Client: A phenylalanine at the very end of the chain marks this site on small ribosomal subunit protein uS8 from Candidatus Midichloriaceae. My binder is an antibody Fv.

Target: MSQNHLLSDTIARIKNAQLVKKSYAIVYFSKLIHMVLNLLNKAGYIDSIEKIEQRKGVSMIKVYLKYEGKNDTPVIKEFNVVSKPGKRIFKSYKEINKLYGGLGMVILSTSKGIITDSDAKDIKAGGEVLCNIF

Starting design: VH: QVQLQESGPGLVKPSQTLSLSCTVSGGSEPISRYLWSWIRQYPGKGLEWIGYIYGKGTTAYNPSLKSRITISQHTSENQFSLKLNSVTVADTAVYYCARGYIIGPFRWAFDIWGQGTMVTVSS VL: QSVLTQPPSASGSPGQSVTISCTGTSSDVRRSFYVSWYQHHPGKAPKLIISETSKRPSGVPDRFSGSKSGNTASLTVSGLQAEDEAEYYCSSAVSRSRLVFGGGTKLTVL

A model of the two together, with the target as the first chain:
């Protein structure tokens, strides 16, 4: 898997793990992915993350997934890539639309780092819209 | 200023369906842009959250009441409603409607409340 | 077994300060613990006093303040006045499908 597709691969791996109700997903490590997953953890979409070394030189992240209710409904209901290698999406802080009025979350890459839509508005920073989650 | 007013019967018989409406007035934005909720208070006791509706019908219900609750939005009338099926004396309470102020994905608060309406369940 | 625990009563004399606690007991609350506080006078609509643990909505006197430490949120009412006599509730959303209130604290101004 190329680095250009790593966020898409991570989202796909998480979605696939949820479909079969696994307690965790294994995704490739990168600084970007680690920062995105920390935002998900802080917001409450996932339980925890753990960096692991699958073999020498190959770092992975174990993502502990959350479910709720008697039917084990995944906490993550929607998780979508926005900016893609062939179509990058950039927005100012004024152009960022809240997902479901703020019940969802939008993740951006900005000059101030990888941050949420809420943080971007607070510090008035725009950037590349990486993904959204609900 | 946005104002909320509950309406509905003050007395309901056991096993019937309790139906309440909340009318939203004084706002300039469609009610579909906000989170709307029902909360109740038992006589001499604390508050209990019933559920909410947001947007195009995204709902969430208190698990202890989930099988009996329906919350609906009536955008053309600036109203939202609560139906609570199969009521018992234990459902006797003051019922409030409230506007939700969304703080984040799993966080909201109620910044505007109605005055409340007393509902008694008795034969 | 409430998810949010408050003392059932609190009291103070005019001009004093009173602190009301709200302790979260579930693991889902612990790392992202944020509460709202509501003031409720009998016969009136509840009023949001504190949101996001420490933010005062417009029109709420600055003698009301909120804070947290670990799993415990606190509402402090300084310079107590007679009109502060009311029931106070903390509240937190614990999941997408669940928002809870504490049991309430009856504040008496002596």
């Amino acid at each position: 898997m190329s680095q250009n597709h790593l966020l898409s691969d991570t989202i796909a791996r998480i979605k696939n793990a949820q479909l079969v109700k696994k307690s965790y997903a294994i995704v490739y490590f990168s600084k970007l992915i680690h920062m995105v997953l920390n935002l998900l953890n802080k917001a409450g979409y996932i339980d925890s993350i753990e960096k692991i070394e699958q073999r020498k030189g190959v770092s992975m992240i174990k993502v502990y997934l959350k479910y709720e209710g008697k039917n084990d409904t995944p906490v993550i209901k929607e998780f979508n890539v926005v900016s893609k290698p062939g179509k990058r999406i950039f927005k100012s802080y004024k152009e960022i639309n809240k997902l479901y009025g703020g019940l969802g979350m939008v993740i951006l890459s900005t000059s101030k780092g990888i941050i949420t839509d809420s943080d971007a508005k607070d510090i008035k920073a725009g950037g590349e819209v990486l993904c959204n989650i609900f | 200023q946005v104002q909320l007013q509950e309406s509905g019967p003050g007395l309901v018989k056991p096993s019937q369906t309790l139906s309440l409406s909340c009318t939203v007035s004084g706002g300039s934005e469609p009610i579909s842009r906000y989170l709307w909720s029902w909360i109740r208070q038992y006589p001499g006791k604390g508050l209990e959250w019933i559920g909410y509706i947001y947007g195009k019908g995204t709902t969430a219900y208190n698990p202890s009441l989930k099988s009996r609750i329906t919350i609906s939005q009536h955008t053309s009338e600036n109203q939202f409603s609560l139906k609570l099926n199969s009521v018992t004396v234990a459902d006797t309470a003051v019922y409030y409607c409230a506007r939700g102020y969304i703080i984040g994905p799993f966080r909201w608060a109620f910044d505007i409340w109605g005055q409340g309406t007393m509902v008694t369940v008795s034969s | 077994q409430s998810v949010l625990t408050q003392p059932p009563s609190a009291s103070g004399s005019p001009g004093q300060s009173v602190t009301i606690s709200c302790t979260g007991t579930s693991s889902d609350v612990r790392r992202s613990f944020y509460v709202s506080w509501y003031q409720h006078h009998p016969g009136k609509a509840p009023k949001l006093i504190i949101s996001e643990t420490s933010k005062r909505p417009s029109g709420v006197p600055d003698r009301f303040s909120g804070s947290k430490s670990g799993n415990t949120a606190s509402l402090t009412v300084s310079g107590l006045q007679a009109e502060d006599e009311a029931e106070y509730y903390c509240s937190s959303a614990v999941s997408r499908s669940r928002l809870v209130f504490g049991g309430g604290t009856k504040l008496t101004v002596l």

Consultant: Every structure and binding outcome here is predicted by computation, and none is measured. Numbering is sequential along each chain. I label antibody residues heavy or light; the rest are the target's.

Client: What about histidine in place of heavy Ile103, which has no steady target contact?

Consultant: It is predicted to boost binding. The pose shifts, and histidine rests against Ser118 and hydrogen-bonds to it. A polar ring probably suits that serine better than a hydrocarbon does. This mutant becomes the template for further mutations.

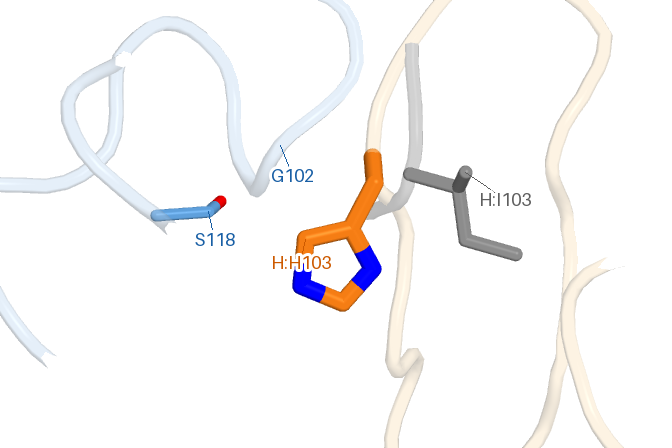
Histidine (orange) in place of heavy Ile103 (gray), with target Gly102 and Ser118 (blue). Each close-up shows one of several predicted models, with close polar atoms joined by dashes; the discussion ignores those that don't recur across predictions.

Client: And phenylalanine in place of heavy Gly104, which shares a backbone hydrogen bond with target Gly102?

Consultant: The modelled interaction gets much weaker. The ring meets Lys42, Ala43, Met105 and Thr116, while heavy His103 trades its side-chain bond to Ser118 for a backbone one. In this template, the bulk seems to displace the loop.

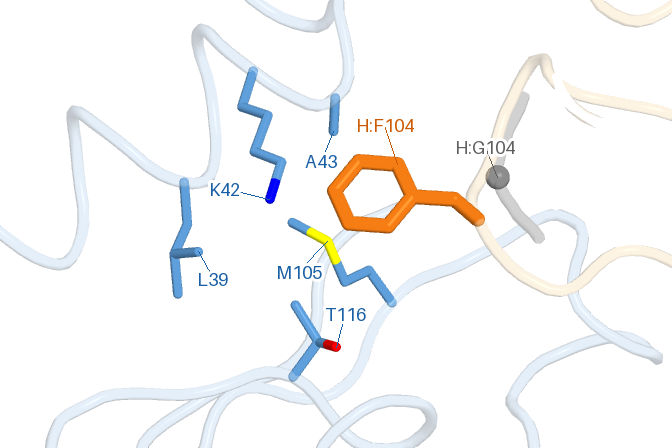
Phenylalanine in place of heavy Gly104, with target Lys42, Ala43, Met105 and Thr116.

Client: Heavy Ile102 lies against target Gly102 and Leu103. What does glutamine in its place do?

Consultant: It is predicted to diminish binding. The pose shifts, and that packing gives way to a backbone hydrogen bond with Leu103. A long polar side chain may take up room here without contributing.

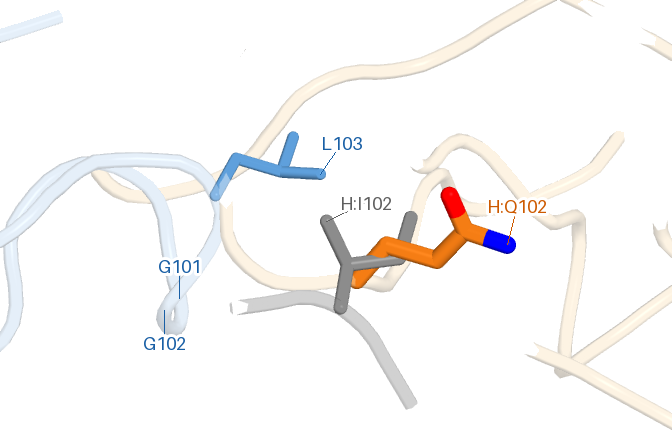
Glutamine in place of heavy Ile102, with target Gly101, Gly102 and Leu103.

Client: Heavy Arg107 hydrogen-bonds to the Lys42 backbone and touches Ala43. How does tryptophan fare in its place?

Consultant: It is predicted to be very harmful. No reliable pose emerges, so I can only suspect that the rigid ring cannot substitute for arginine's flexible reach.

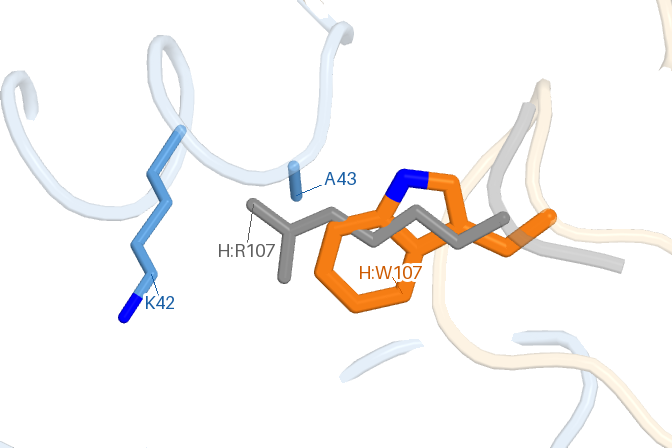
Tryptophan in place of heavy Arg107, with target Lys42 and Ala43.

Client: And tyrosine in place of the same heavy Arg107?

Consultant: The modelled interaction again gets far weaker. Tyrosine keeps both contacts, but the pose shifts and heavy Arg33 loses a hydrogen bond to Asn97. Arginine's charge or shape may matter beyond its direct contacts.

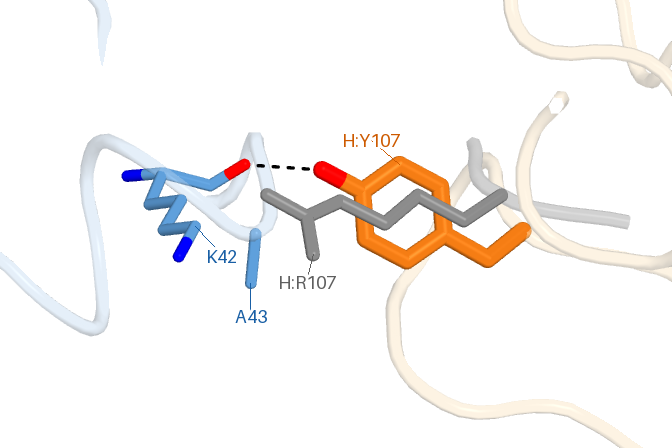
Tyrosine in place of heavy Arg107, with target Lys42 and Ala43.

Client: Light Arg96 lies against Glu68, Lys77 and Phe134 and hydrogen-bonds to the Val75 backbone. What about leucine in its place?

Consultant: That is predicted to diminish binding sharply, leaving no trustworthy pose. Leucine is shorter and its side chain cannot donate a hydrogen bond, which probably removes an anchor.

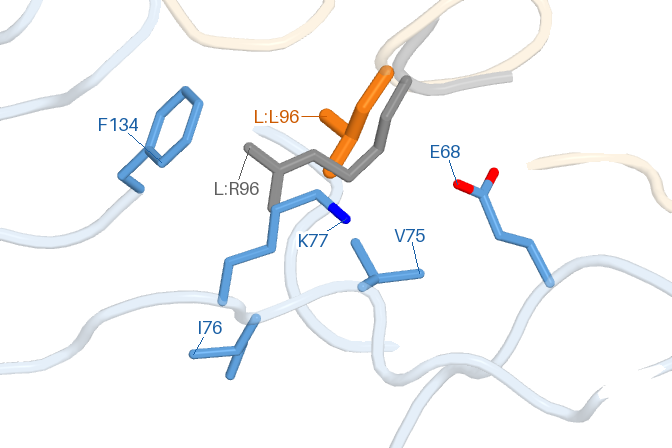
Leucine in place of light Arg96, with target Glu68, Val75, Lys77 and Phe134.

Client: What about arginine in place of heavy Gly104, the backbone partner of target Gly102?

Consultant: It is predicted to be very harmful. Arginine settles against Ala43 in a shifted pose, and heavy Tyr54 leaves Leu103. The loop as it stands seems to accommodate a large side chain poorly.

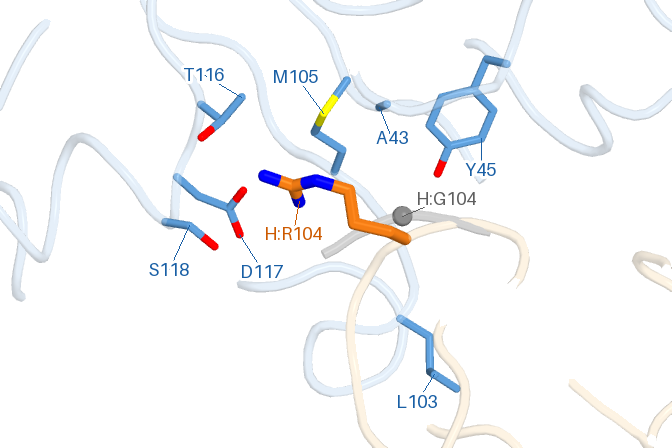
Arginine in place of heavy Gly104, with target Ala43, Tyr45, Leu103 and Ser118.

Client: And glutamine in place of heavy Leu35, which contacts Gly101 and Leu103?

Consultant: The modelled interaction gets much weaker. Glutamine only grazes Gly101, and hydrogen bonds to Asn97 and Lys66 disappear elsewhere. This nonpolar patch likely prefers a nonpolar partner.

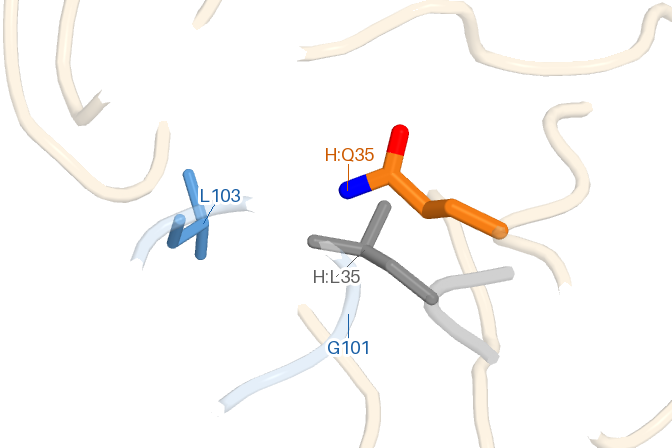
Glutamine in place of heavy Leu35, with target Gly101 and Leu103.

Client: Heavy Arg33 hydrogen-bonds to Asn97. What happens with threonine in its place?

Consultant: The mutation is predicted to diminish binding greatly. Threonine may lack the reach, but without a dependable pose the contacts cannot settle why.

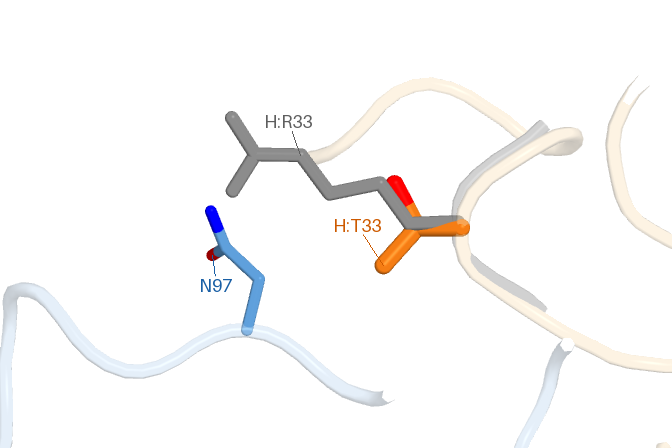
Threonine in place of heavy Arg33, with target Asn97.

Client: How about glutamine in place of light Arg96, among Glu68, Val75, Lys77 and Phe134?

Consultant: It is predicted to be harmful, though less so than leucine. Glutamine bonds to the Val75 and Phe134 backbones but loses Glu68, and heavy His103 loses its Ser118 bond. Hydrogen bonding apparently replaces only part of what the longer, charged arginine offers.

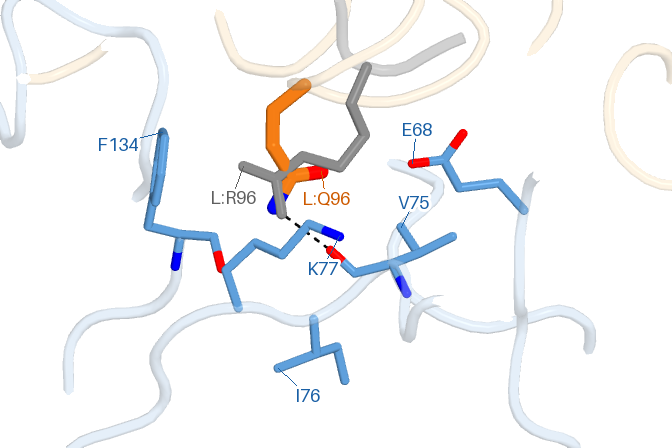
Glutamine in place of light Arg96, with target Glu68, Val75, Lys77 and Phe134.

Client: And isoleucine in place of light Val29, which makes no lasting target contact?

Consultant: The modelled interaction gets far weaker. Isoleucine makes none either, yet the pose shifts and heavy-chain contacts rearrange. Direct contacts don't explain this; the extra bulk may disturb the antibody's own packing.

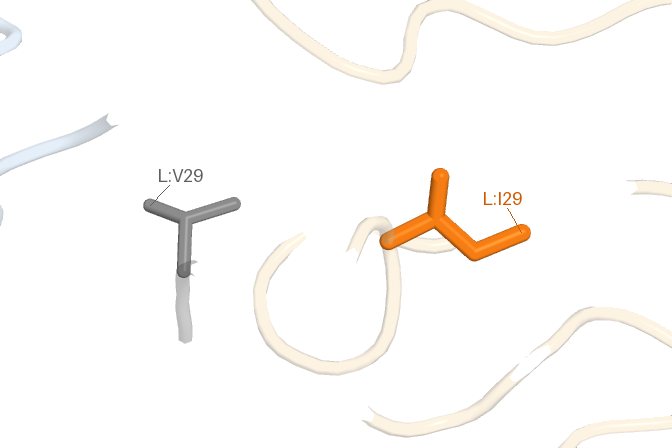
Isoleucine in place of light Val29, with no target residue close enough to show.

Client: What about glycine in place of heavy Ile102, which rests on target Gly102 and Leu103?

Consultant: The modelled interaction gets stronger. Glycine only brushes those residues, but the pose shifts, bringing heavy Tyr34 onto Gly101 and heavy Tyr54 onto Phe134. Losing mutants show those gains too, so the benefit may lie in a less crowded, more flexible loop. This becomes the template, retaining heavy His103.

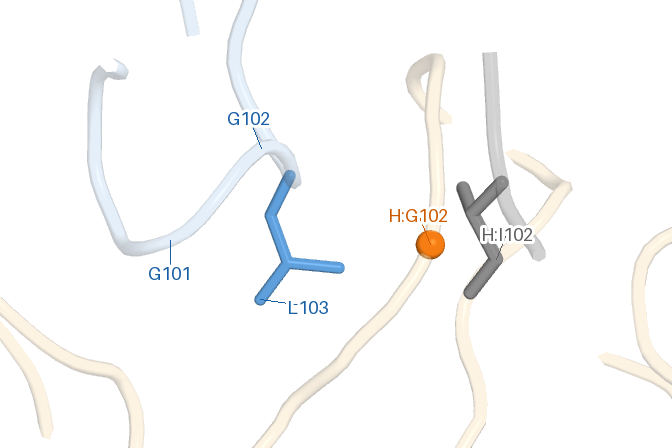
Glycine in place of heavy Ile102, with target Gly101, Gly102 and Leu103.

Client: Heavy Pro105 sits against Ala43 and Tyr45. What does glutamate in its place do?

Consultant: It is predicted to be very harmful. Glutamate scarcely reaches Ala43 and Gly44, and light Arg96 loses Glu68 and Lys77. Proline probably supplies both a fixed turn and a nonpolar surface for Tyr45.

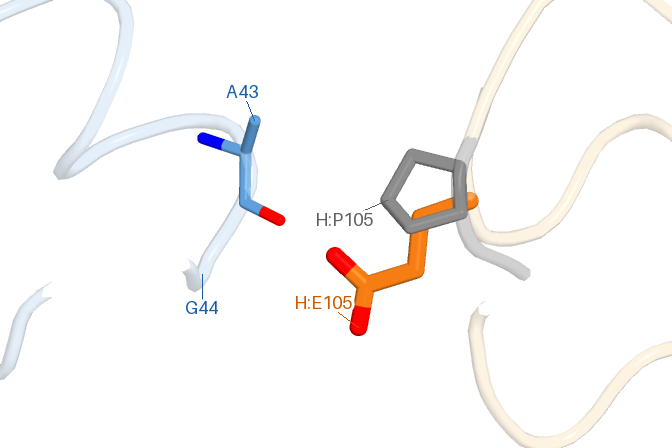
Glutamate in place of heavy Pro105, with target Ala43 and Gly44.

Client: And tryptophan in place of light Arg31, which sits near the similarly charged Lys66?

Consultant: It is predicted to be harmless, with binding about unchanged. Tryptophan finds no steady contact, and the charge repulsion it removes is probably minor. The template keeps arginine.

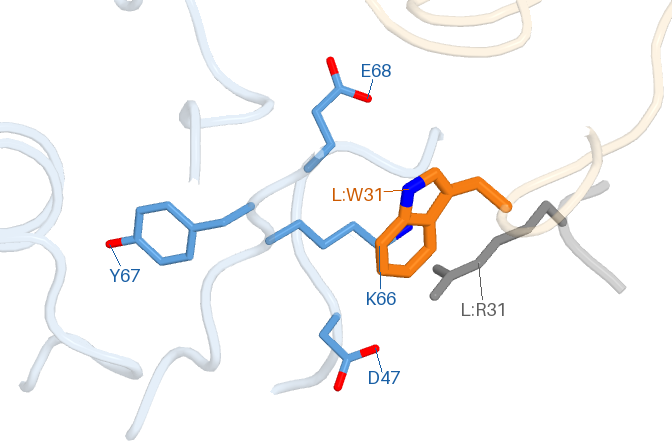
Tryptophan in place of light Arg31, with target Asp47, Lys66, Tyr67 and Glu68.

Client: On this template, heavy Gly104 shares a backbone hydrogen bond with Leu103. What about phenylalanine in its place here?

Consultant: It is predicted to boost binding greatly. Phenylalanine keeps that bond, adds one from its backbone to Tyr45, and nestles against Leu103 and Phe134. Heavy His103 gains a hydrogen bond to Ser118, and heavy Arg33 a backbone bond with Gly101. Only heavy Gly102 distinguishes this from the earlier phenylalanine mutant, so that glycine likely lets the loop steer the ring onto this hydrophobic patch. This is the new template.

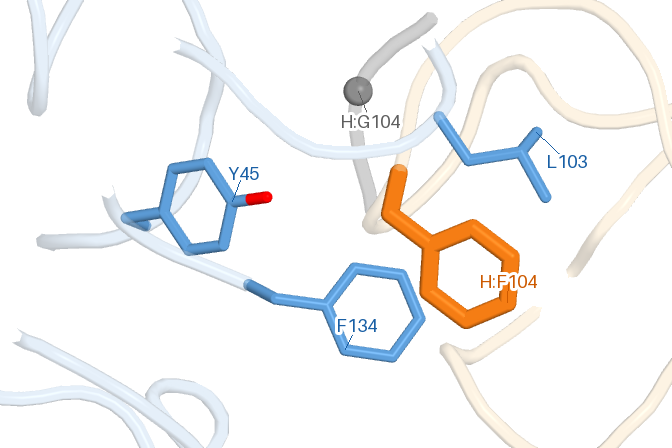
Phenylalanine in place of heavy Gly104, with target Tyr45, Leu103 and Phe134.

Client: And alanine in place of heavy Ser32, which just skims Tyr100?

Consultant: The modelled interaction stays about the same. Alanine skims Tyr100 too, suggesting the hydroxyl contributes little. The template keeps serine.

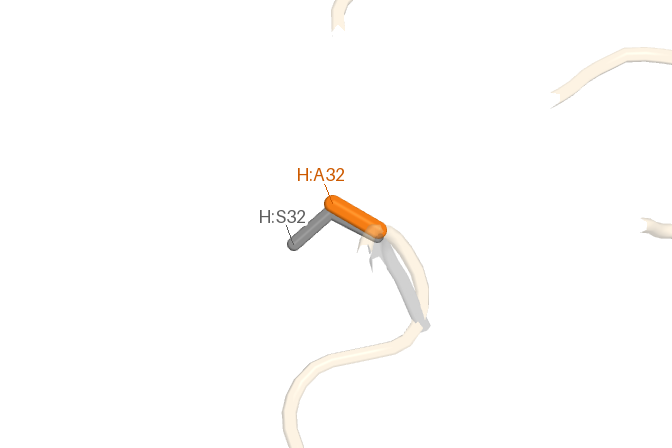
Alanine in place of heavy Ser32, with no target residue close enough to show.

Client: Which design comes out best?

Consultant: The one with heavy Gly102, His103 and Phe104. It is predicted to bind far better than the start, with a confidently modelled interface.

Final design: VH: QVQLQESGPGLVKPSQTLSLSCTVSGGSEPISRYLWSWIRQYPGKGLEWIGYIYGKGTTAYNPSLKSRITISQHTSENQFSLKLNSVTVADTAVYYCARGYGHFPFRWAFDIWGQGTMVTVSS VL: QSVLTQPPSASGSPGQSVTISCTGTSSDVRRSFYVSWYQHHPGKAPKLIISETSKRPSGVPDRFSGSKSGNTASLTVSGLQAEDEAEYYCSSAVSRSRLVFGGGTKLTVL

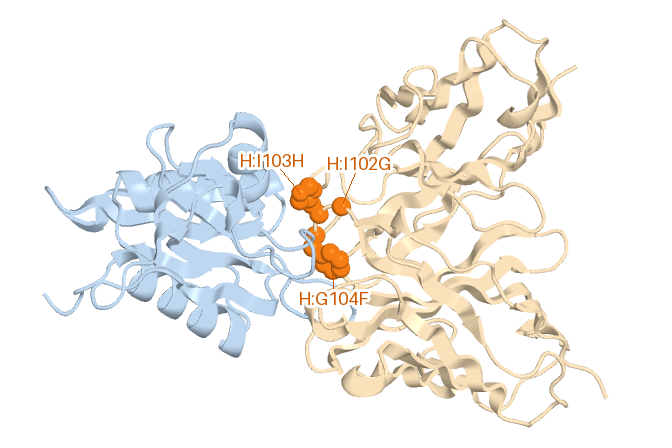
The final complex, with the target pale blue, the binder pale orange and the changed side chains as orange spheres.

Client: So what does this target want from a binder?

Consultant: The predictions favor an aromatic ring at heavy 104 against Leu103 and Phe134, provided heavy 102 is glycine, and a hydrogen-bonding histidine at heavy 103 facing Ser118. Nonpolar heavy Pro105 and heavy Phe106 cover the Gly44, Tyr45 and Val75 patch, while heavy Leu35 meets Leu103 and heavy Tyr54 meets Tyr100 and Phe134. Arginine is favored over the alternatives tried at heavy 33, heavy 107 and light 96.

They argue against glutamine at heavy 35 or 102, glutamate at heavy 105, extra bulk at light 29, and large residues at heavy 104 while heavy 102 remains isoleucine. A mutation that fares poorly in one loop can deserve another look once a neighbor changes.